A phenylalanine on a β-strand, flanked by a lysine and a leucine, marked the middle of this binding site, with helices and loops to either side. The target was an autophagy-related protein from Tetrahymena thermophila, possibly a single domain of it, and the binder was an 85-residue minibinder.

Target sequence: MDSNKRYKDLLSEDQRKSECENIRKSYPDKIPLIIEKHPKSKLEQIDRTKFLILEKLRVYQVNTIIRRKMSLNKVDALYLFVNDNILLRGDQCLKDVYEKYKDSDGFIYLSYCEYSSFGKNI

Starting binder sequence: QKLLNMSYEDKVKYIKQVIAIDKDLIEVYDGDDGTVIYEALKPGKSSYRIKITDNFVEITNPNGEKDVFYLEEDDVEEIAKKLRQ

Predicted structure:
Amino acid sequence: MDSNKRYKDLLSEDQRKSECENIRKSYPDKIPLIIEKHPKSKLEQIDRTKFLILEKLRVYQVNTIIRRKMSLNKVDALYLFVNDNILLRGDQCLKDVYEKYKDSDGFIYLSYCEYSSFGKNI
Amino acid sequence: QKLLNMSYEDKVKYIKQVIAIDKDLIEVYDGDDGTVIYEALKPGKSSYRIKITDNFVEITNPNGEKDVFYLEEDDVEEIAKKLRQ
Repeated sequence: MDSNKRYKDLLSEDQRKSECENIRKSYPDKIPLIIEKHPKSKLEQIDRTKFLILEKLRVYQVNTIIRRKMSLNKVDALYLFVNDNILLRGDQCLKDVYEKYKDSDGFIYLSYCEYSSFGKNI
Repeated sequence: QKLLNMSYEDKVKYIKQVIAIDKDLIEVYDGDDGTVIYEALKPGKSSYRIKITDNFVEITNPNGEKDVFYLEEDDVEEIAKKLRQ
């Protein structure tokens, strides 16, 4: 059946690392993010995967940017995860989240979902 | 012809759909004023920039040369053809 290609499936670690190093030279005050649909989400896929977002922003502001790219009502829930398994709080500073969870390639990997939890057994 | 009746918002939406085909572009700015900027920042590839506003689309090639298209005056399909190159 169709497999969803994630950004890590498209590029080698060396290619992603080299890309991130170039980005950091150009934009030292911005966080390099990969934003993808959570595997368990039925939300629409947004039209952009790679983002540079000011490190001073908070997670709720990243949420606002993502919502702007979808046809969501203001009351619809939208949650962000790091590595598909760590739920972020809206009040967290993006710089602190990045320092804690950034990947070895230099990107931080976020995914969005309409649900905040998926059951504790798995 | 049919594209000449489009509103600014519809023209911008169409252009963003054309850009969405290029998955290598990075969104480097998204402002409340409706301005969005994309850049190609891949290693070993020529860098270019696309700036979209409610008035114009600016394409900067790797040599720094700028092509500016005004949404009120220019045919959005000509802009789309340039973006597809």

Structures and outcomes alike were computed rather than measured, with every effect resting on how a modelled interface was rated.

In the starting model, the binder's first strand paired with target Lys50 and Leu52, on either side of Phe51. The preceding binder helix and loop offered backbone hydrogen bonds to target Arg48 and Lys50. Each variant was compared with the template, meaning the best design up to that point.

## Variant 1: E27Y

Binder Glu27 made backbone hydrogen bonds with target Lys50 and Leu52, lay against Phe51 and formed a salt bridge with Lys69. E27Y was predicted to be a large impairment. The variant could not be placed reliably on the target. Tyrosine has the same backbone groups, so the lost charge or added bulk was the likelier cause.

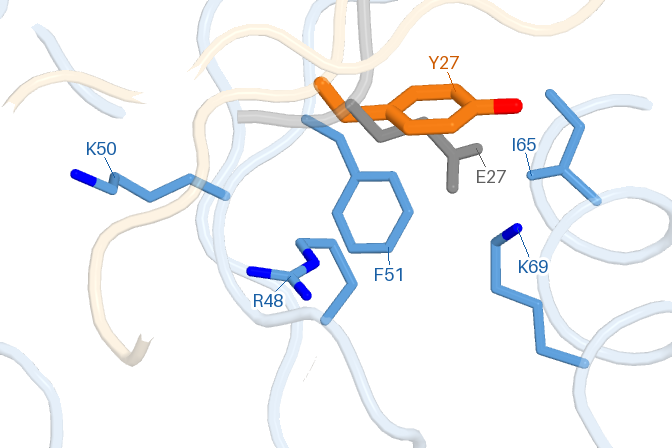
E27Y laid onto the earlier pose near target Phe51 and Lys69, with the old side chain gray, the new one orange and target residues blue. Only one of the repeated predictions is pictured each time, with dashes for its possible hydrogen bonds; a bond that most other predictions lack is treated as absent in the text.

## Variant 2: V28I

Binder Val28 touched target Tyr27 and Leu52 and made a backbone hydrogen bond to Lys30. Here V28I raised predicted binding and became the template. Ile28 kept the Leu52 and Lys30 contacts, though not the one with Tyr27, and binder Leu41 gained a backbone hydrogen bond to target Asn22. Isoleucine retains the β-branching that suits a strand, and its extra carbon may have fitted better against Leu52.

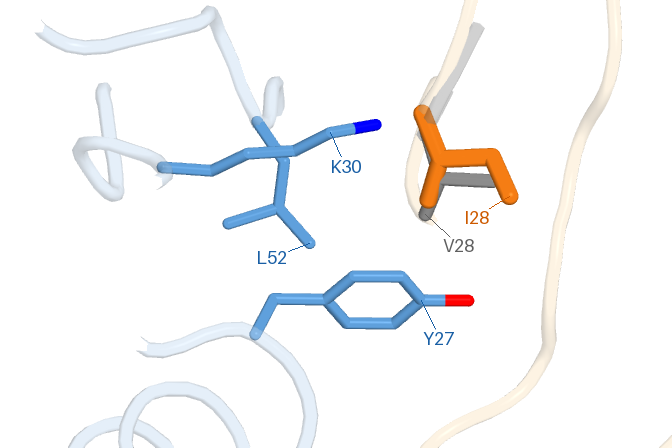
V28I beside target Tyr27, Lys30 and Leu52.

## Variant 3: E9D

Binder Glu9, in the first helix, had no persistent contact with the target. Variant E9D was predicted to preserve affinity and was not adopted. Asp9 also stayed clear, so shortening the acid probably changed little at the interface.

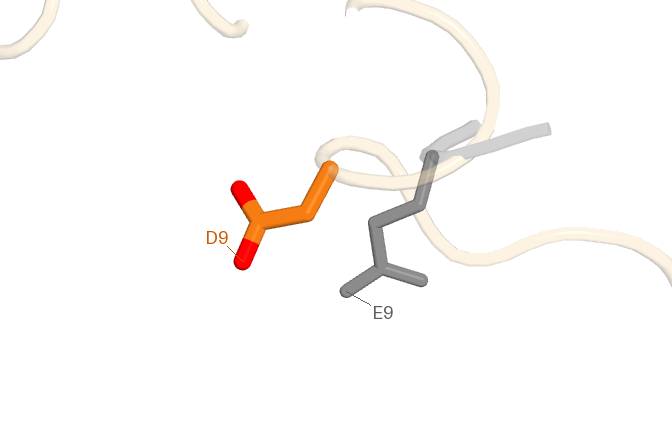
E9D, with no target residue near enough to draw.

## Variant 4: D22S

Binder Asp22, in the loop before the first strand, made a backbone hydrogen bond to target Arg48. D22S came out as a severe impairment in the prediction. No dependable binding arrangement emerged. A backbone contact does not explain this, although the aspartate side chain may have helped shape the loop.

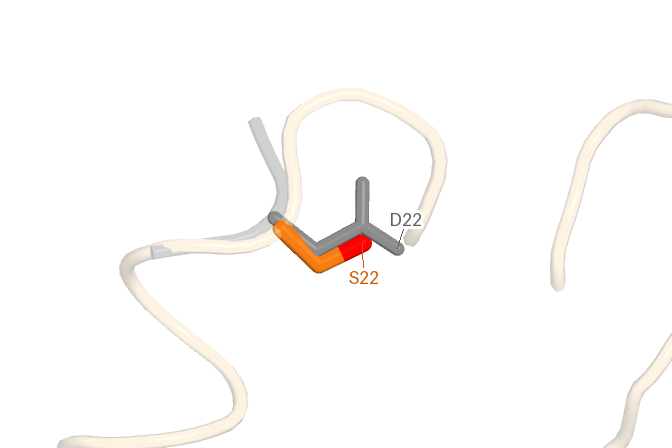
D22S laid onto the earlier pose, with no target residue near enough to draw.

## Variant 5: D22E

This substitution lengthened the same Asp22, whose backbone bonded to target Arg48, while keeping its charge. Here D22E lowered predicted binding. The Arg48 bond survived, but binder Leu41 lost its bond to target Asn22, and binder Pro43 lost contact with target Glu19. Since both serine and glutamate fell short, the position seemed to need aspartate's geometry as well as its charge.

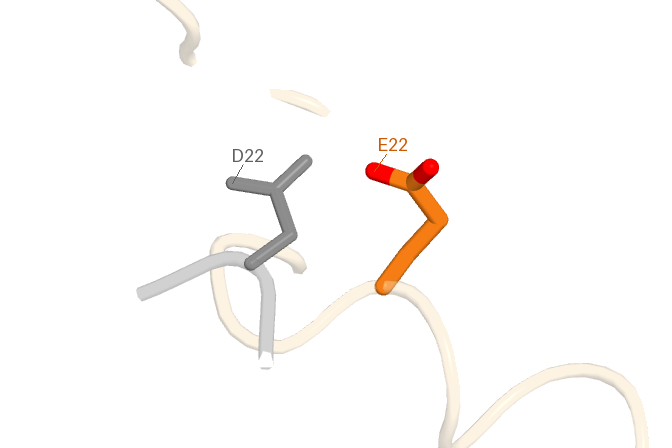
D22E, with no target residue close enough to appear.

## Variant 6: K23L

In the template, binder Lys23 made a backbone hydrogen bond to target Lys50. Variant K23L was predicted to lower affinity sharply. The model found no convincing position for the binder. The backbone bond alone gave no explanation, but a hydrophobic side chain may have suited this polar loop poorly.

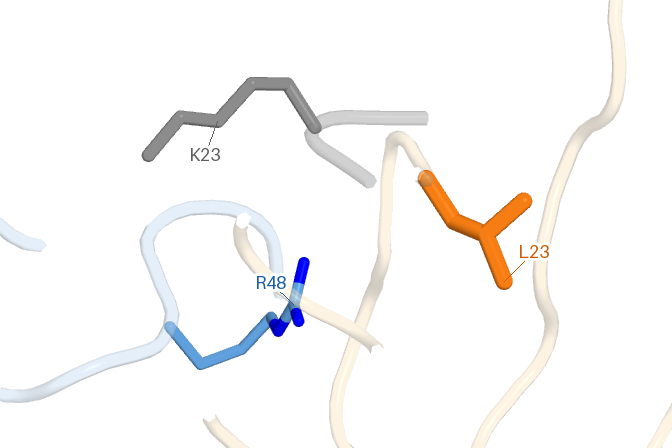
K23L laid onto the earlier pose near target Arg48.

## Variant 7: I26M, E27D and E39G

Binder Ile26 sat against target Ile23, Lys50, Phe51 and Leu52. Binder Glu27 paired with the target strand and reached Lys69, while binder Glu39 touched and hydrogen-bonded to target Tyr27. Together, I26M, E27D and E39G were a large predicted impairment. The complex became too uncertain to read contacts from. Changed hydrophobic shape, a shorter acid and a deleted side chain could each have contributed.

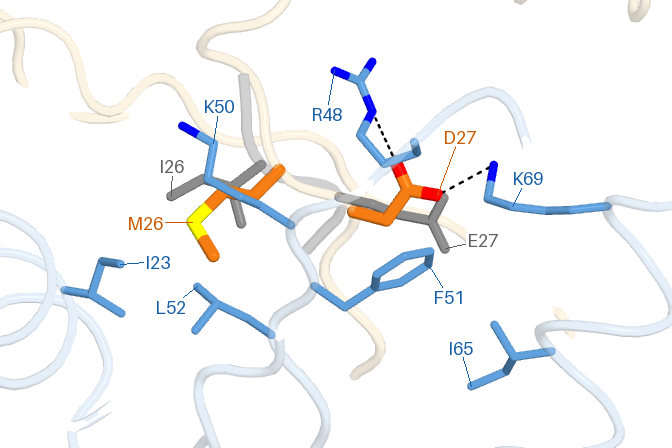
E27D and I26M near target Ile23, Lys50, Phe51, Leu52 and Lys69.

## Variant 8: K23W

Tryptophan replaced binder Lys23, whose backbone bonded to target Lys50. Here K23W greatly reduced predicted binding. As with leucine, the binder had no trustworthy placement. Both replacements traded a flexible, charged side chain for a hydrophobic one, suggesting that lysine supported the loop in a way its contacts did not reveal.

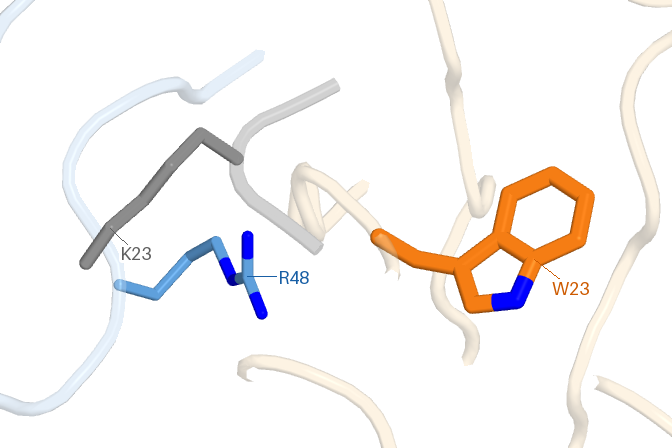
K23W laid onto the earlier pose near target Arg48.

## Variant 9: E27K

This substitution reversed the charge of binder Glu27, the strand residue that lay against target Phe51 and formed a salt bridge with Lys69. Variant E27K was rated as strongly affinity-lowering in the model. Its docking was unresolved. Lysine would face a like charge, and tyrosine had also removed the acid, so both results pointed to a need for negative charge. The aspartate tried earlier came with other substitutions and could not settle whether length mattered too.

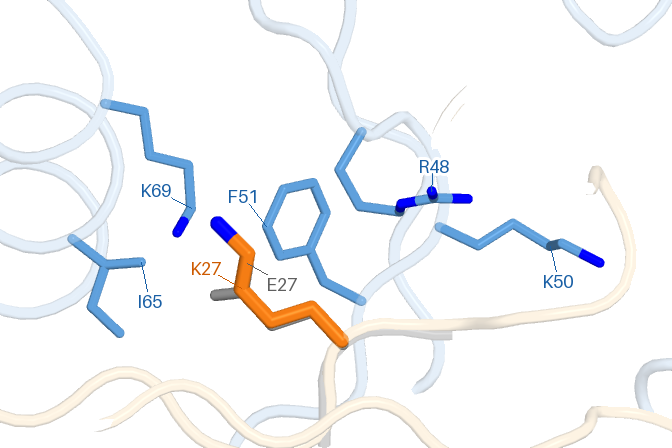
E27K laid onto the earlier pose near target Arg48, Phe51 and Lys69.

## Variant 10: I26Q

Binder Ile26 occupied the space lined by target Ile23, Lys50, Phe51 and Leu52. I26Q was computed to be a major impairment. No reliable complex was obtained. A polar amide in this largely hydrophobic pocket would probably give up water without finding replacement hydrogen bonds.

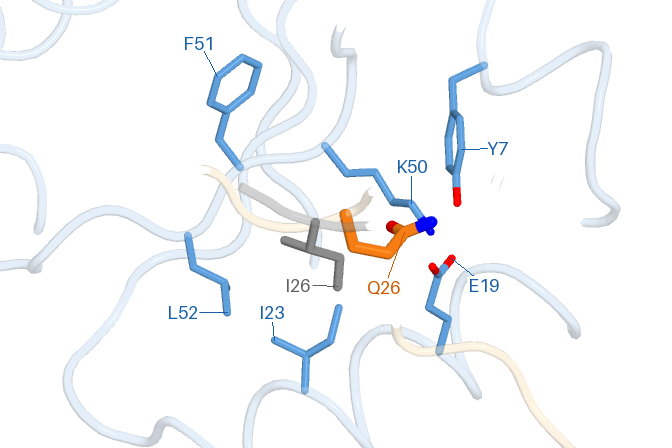
I26Q laid onto the earlier pose among target Ile23, Lys50, Phe51 and Leu52.

## Variant 11: I26W

Tryptophan replaced the same Ile26, against target Ile23, Lys50, Phe51 and Leu52. Here I26W raised predicted binding and was carried forward with V28I. Trp26 kept those neighbours and also reached target Glu19, Pro32 and Phe107. The broad indole ring apparently filled hydrophobic space that isoleucine had left open. The gain came despite the loss of the contacts from binder Leu41 to target Asn22 and from binder Pro43 to target Glu19.

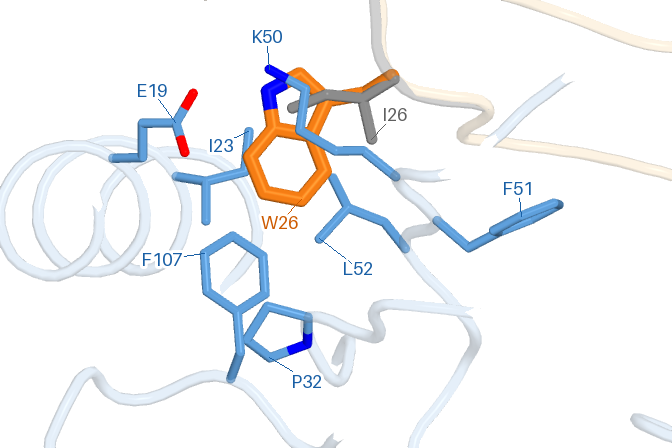
I26W among target Glu19, Ile23, Pro32, Lys50, Phe51, Leu52 and Phe107.

## Variant 12: E9D, D33L and D74V

Binder Glu9, Asp33 and Asp74 all lacked lasting target contacts. The variant combining E9D, D33L and D74V was predicted to enhance affinity, and all three entered the template.

Leu33 settled against target Gln61, Thr64 and Ile65 and made a backbone hydrogen bond to Arg68, while Asp9 and Val74 stayed clear. The nearby interface shifted too: binder Asp30 lost its contacts with target Ile65 and Arg68, and binder Ile28 exchanged its hydrogen bond to target Lys30 for packing. Binder Glu27 came against target Arg48 and near the like-charged Asp47. Leucine covering a helix face was a plausible source of the gain, but D33L was never tested alone.

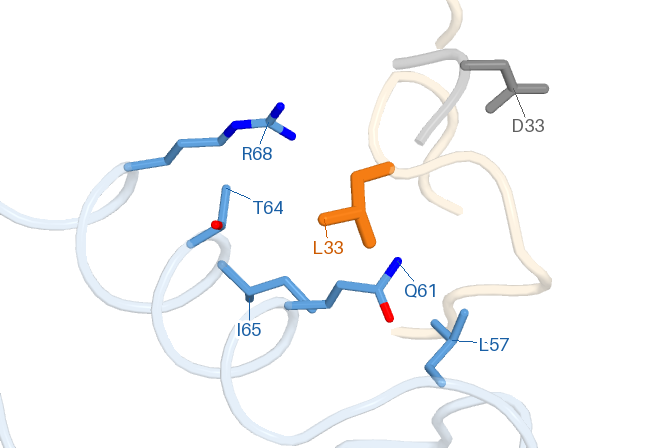
D33L, with the old binder laid onto the new pose, beside target Gln61, Thr64, Ile65 and Arg68.

## Variant 13: F56Y

Binder Phe56, in the fourth strand, made no regular contact with the target. F56Y was predicted to make little difference and was left out. Tyr56 made no contact either, so its hydroxyl presumably had nothing to add.

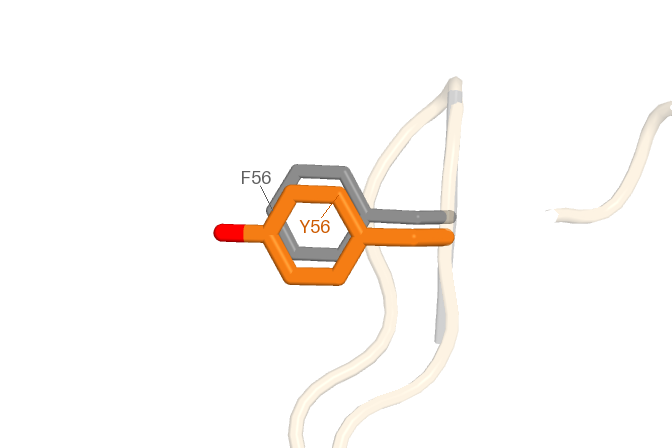
F56Y, with no target residue near enough to draw.

## Variant 14: K13L, K16G and E39H

Binder Lys13 had no stable target contact, binder Lys16 grazed target Asp47, and binder Glu39 hydrogen-bonded to target Tyr27. Here K13L, K16G and E39H together lowered predicted binding steeply.

His39 kept the hydrogen bond and lay against Tyr27, Leu13 brushed target Arg68 and Lys69, and Gly16 touched nothing. Binder Ile19 and Leu25 lost their backbone bonds to target Arg48, and binder Ala20 left target Asp47. New contacts, including binder Asp9 with target Arg68 and Ala20's backbone with Arg48, suggested that the first helix had shifted. Glycine may have loosened it, though the substitutions could not be separated here.

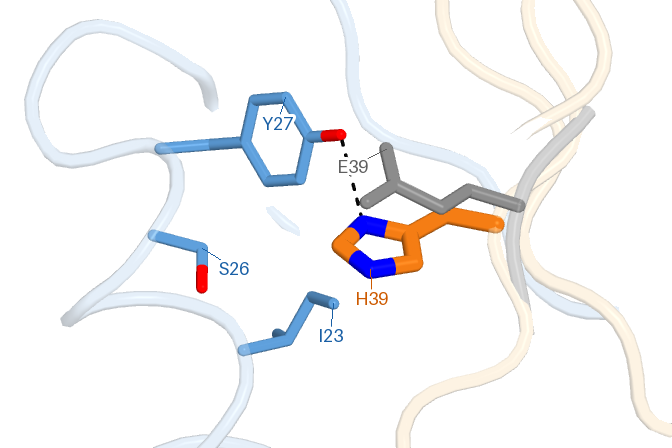
E39H near target Ile23, Ser26 and Tyr27.

## Variant 15: K13L

Binder Lys13, which did not engage the target, was now changed alone. Variant K13L was modelled as affinity-preserving and was not kept. Leu13 made no lasting contact. This substitution by itself was therefore unlikely to explain the previous drop.

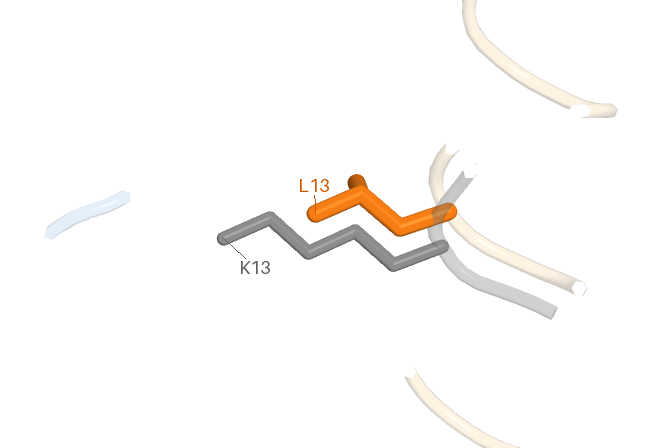
K13L, with no target residue close enough to appear.

## Variant 16: Y8F

Binder Tyr8, in the first helix, had no consistent target contact. Y8F was a probable impairment according to the model. Phe8 met target Arg68, and binder Asp9 and Lys16 gained salt bridges with target Arg68 and Asp47, respectively. However, binder Ile19 and Leu25 lost their bonds to target Arg48, and binder Ala20 lost Asp47. Removing the hydroxyl may have repositioned the helix, with the new contacts failing to make up for the old.

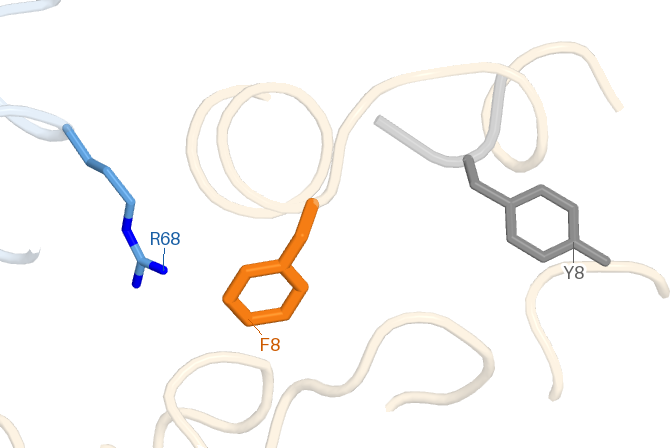
Y8F, with the old binder laid onto the new pose, beside target Arg68.

## Variant 17: P62A

Binder Pro62 lay in a loop without sustained target contact. Here P62A kept predicted binding steady, and the template was unchanged. Ala62 also stayed clear, suggesting that the interface did not depend on this proline's rigidity.

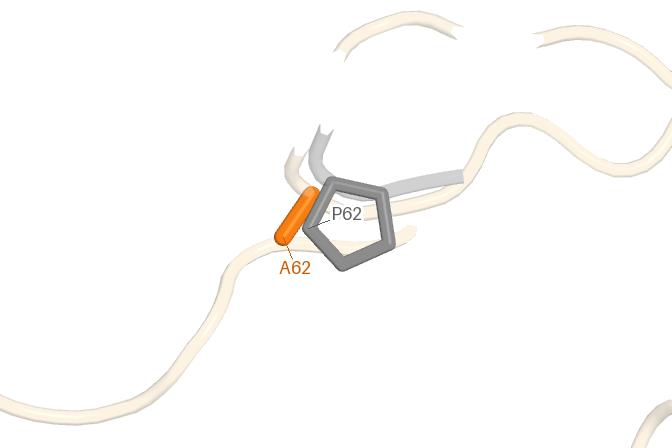
P62A, with no target residue near enough to draw.

## Variant 18: K16G, A20G and E39H

Binder Lys16 lightly touched target Asp47, binder Ala20 rested against it, and binder Glu39 hydrogen-bonded to target Tyr27. The variant with K16G, A20G and E39H was predicted to lower affinity. Neither glycine held a target contact, and His39 touched Tyr27 without the hydrogen bond. Binder Ile19 and Leu25 again lost target Arg48, while binder Lys23 gained a backbone bond to it and binder Asp9 met target Arg68. The glycines may have weakened the helix, but a contribution from histidine could not be excluded.

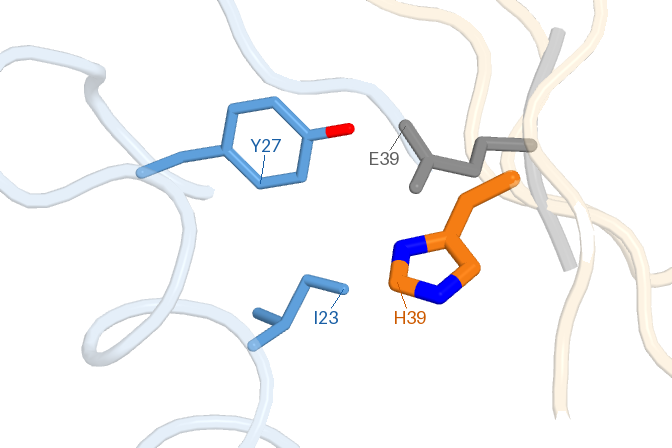
E39H near target Ile23 and Tyr27.

## Variant 19: A20G

This variant removed only the methyl group of binder Ala20, which rested against target Asp47. A20G was an expected impairment. Gly20 lost that contact, and binder Ile19 lost its backbone bond to target Arg48. Salt bridges from binder Asp9 to target Arg68 and from binder Lys16 to target Asp47 appeared without compensating. Alanine probably supplied both a close fit and helix stability.

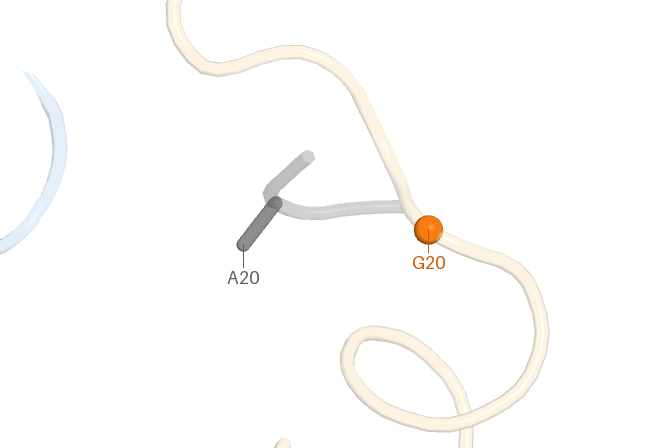
A20G, with the old binder laid onto the new pose and no target residue near enough to draw.

## The resulting design

The best design was variant 12, carrying E9D, I26W, V28I, D33L and D74V. Its predicted binding was far better than that of the start, and its interface was modelled with confidence.

Final binder sequence: QKLLNMSYDDKVKYIKQVIAIDKDLWEIYDGDLGTVIYEALKPGKSSYRIKITDNFVEITNPNGEKDVFYLEEVDVEEIAKKLRQ

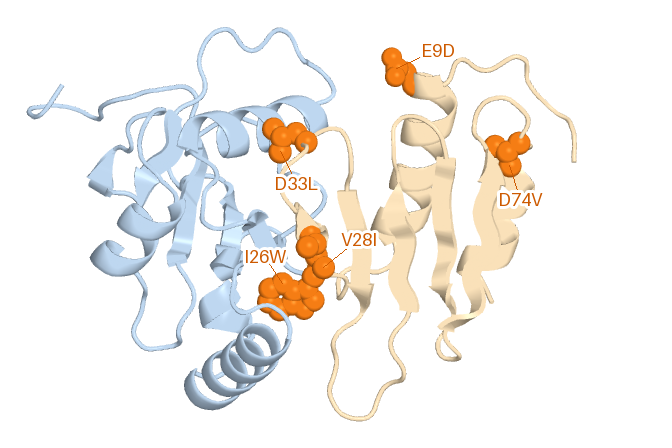
The whole final complex, with the target pale blue, the binder pale orange and side chains differing from the start as orange spheres.

## What the predictions favored

The predictions favored a binder strand paired with target Lys50, Leu52 and Leu54 through the backbones of binder Glu27 and Tyr29. Along it, position 26 did best with a large aromatic side chain in the pocket around target Ile23, Phe51 and Phe107. Position 27 favored glutamate within reach of target Lys69, and position 28 favored isoleucine against target Leu52.

Beyond the strand, binder Leu33 covered target Gln61, Thr64 and Ile65, although its benefit was seen only in combination. Binder Glu39 and Leu41 met target Tyr27. The models also preferred keeping binder Tyr8, Ala20, Asp22 and Lys23, probably to hold the helix and loop whose backbone engaged target Arg48 and Lys50.

The changes to avoid were a polar amide at binder position 26, loss of the acid at 27, hydrophobic residues at 23, serine or glutamate at 22 and glycine at 20. New salt bridges from the first helix did not rescue predicted binding when the existing backbone bonds to target Arg48 were disturbed.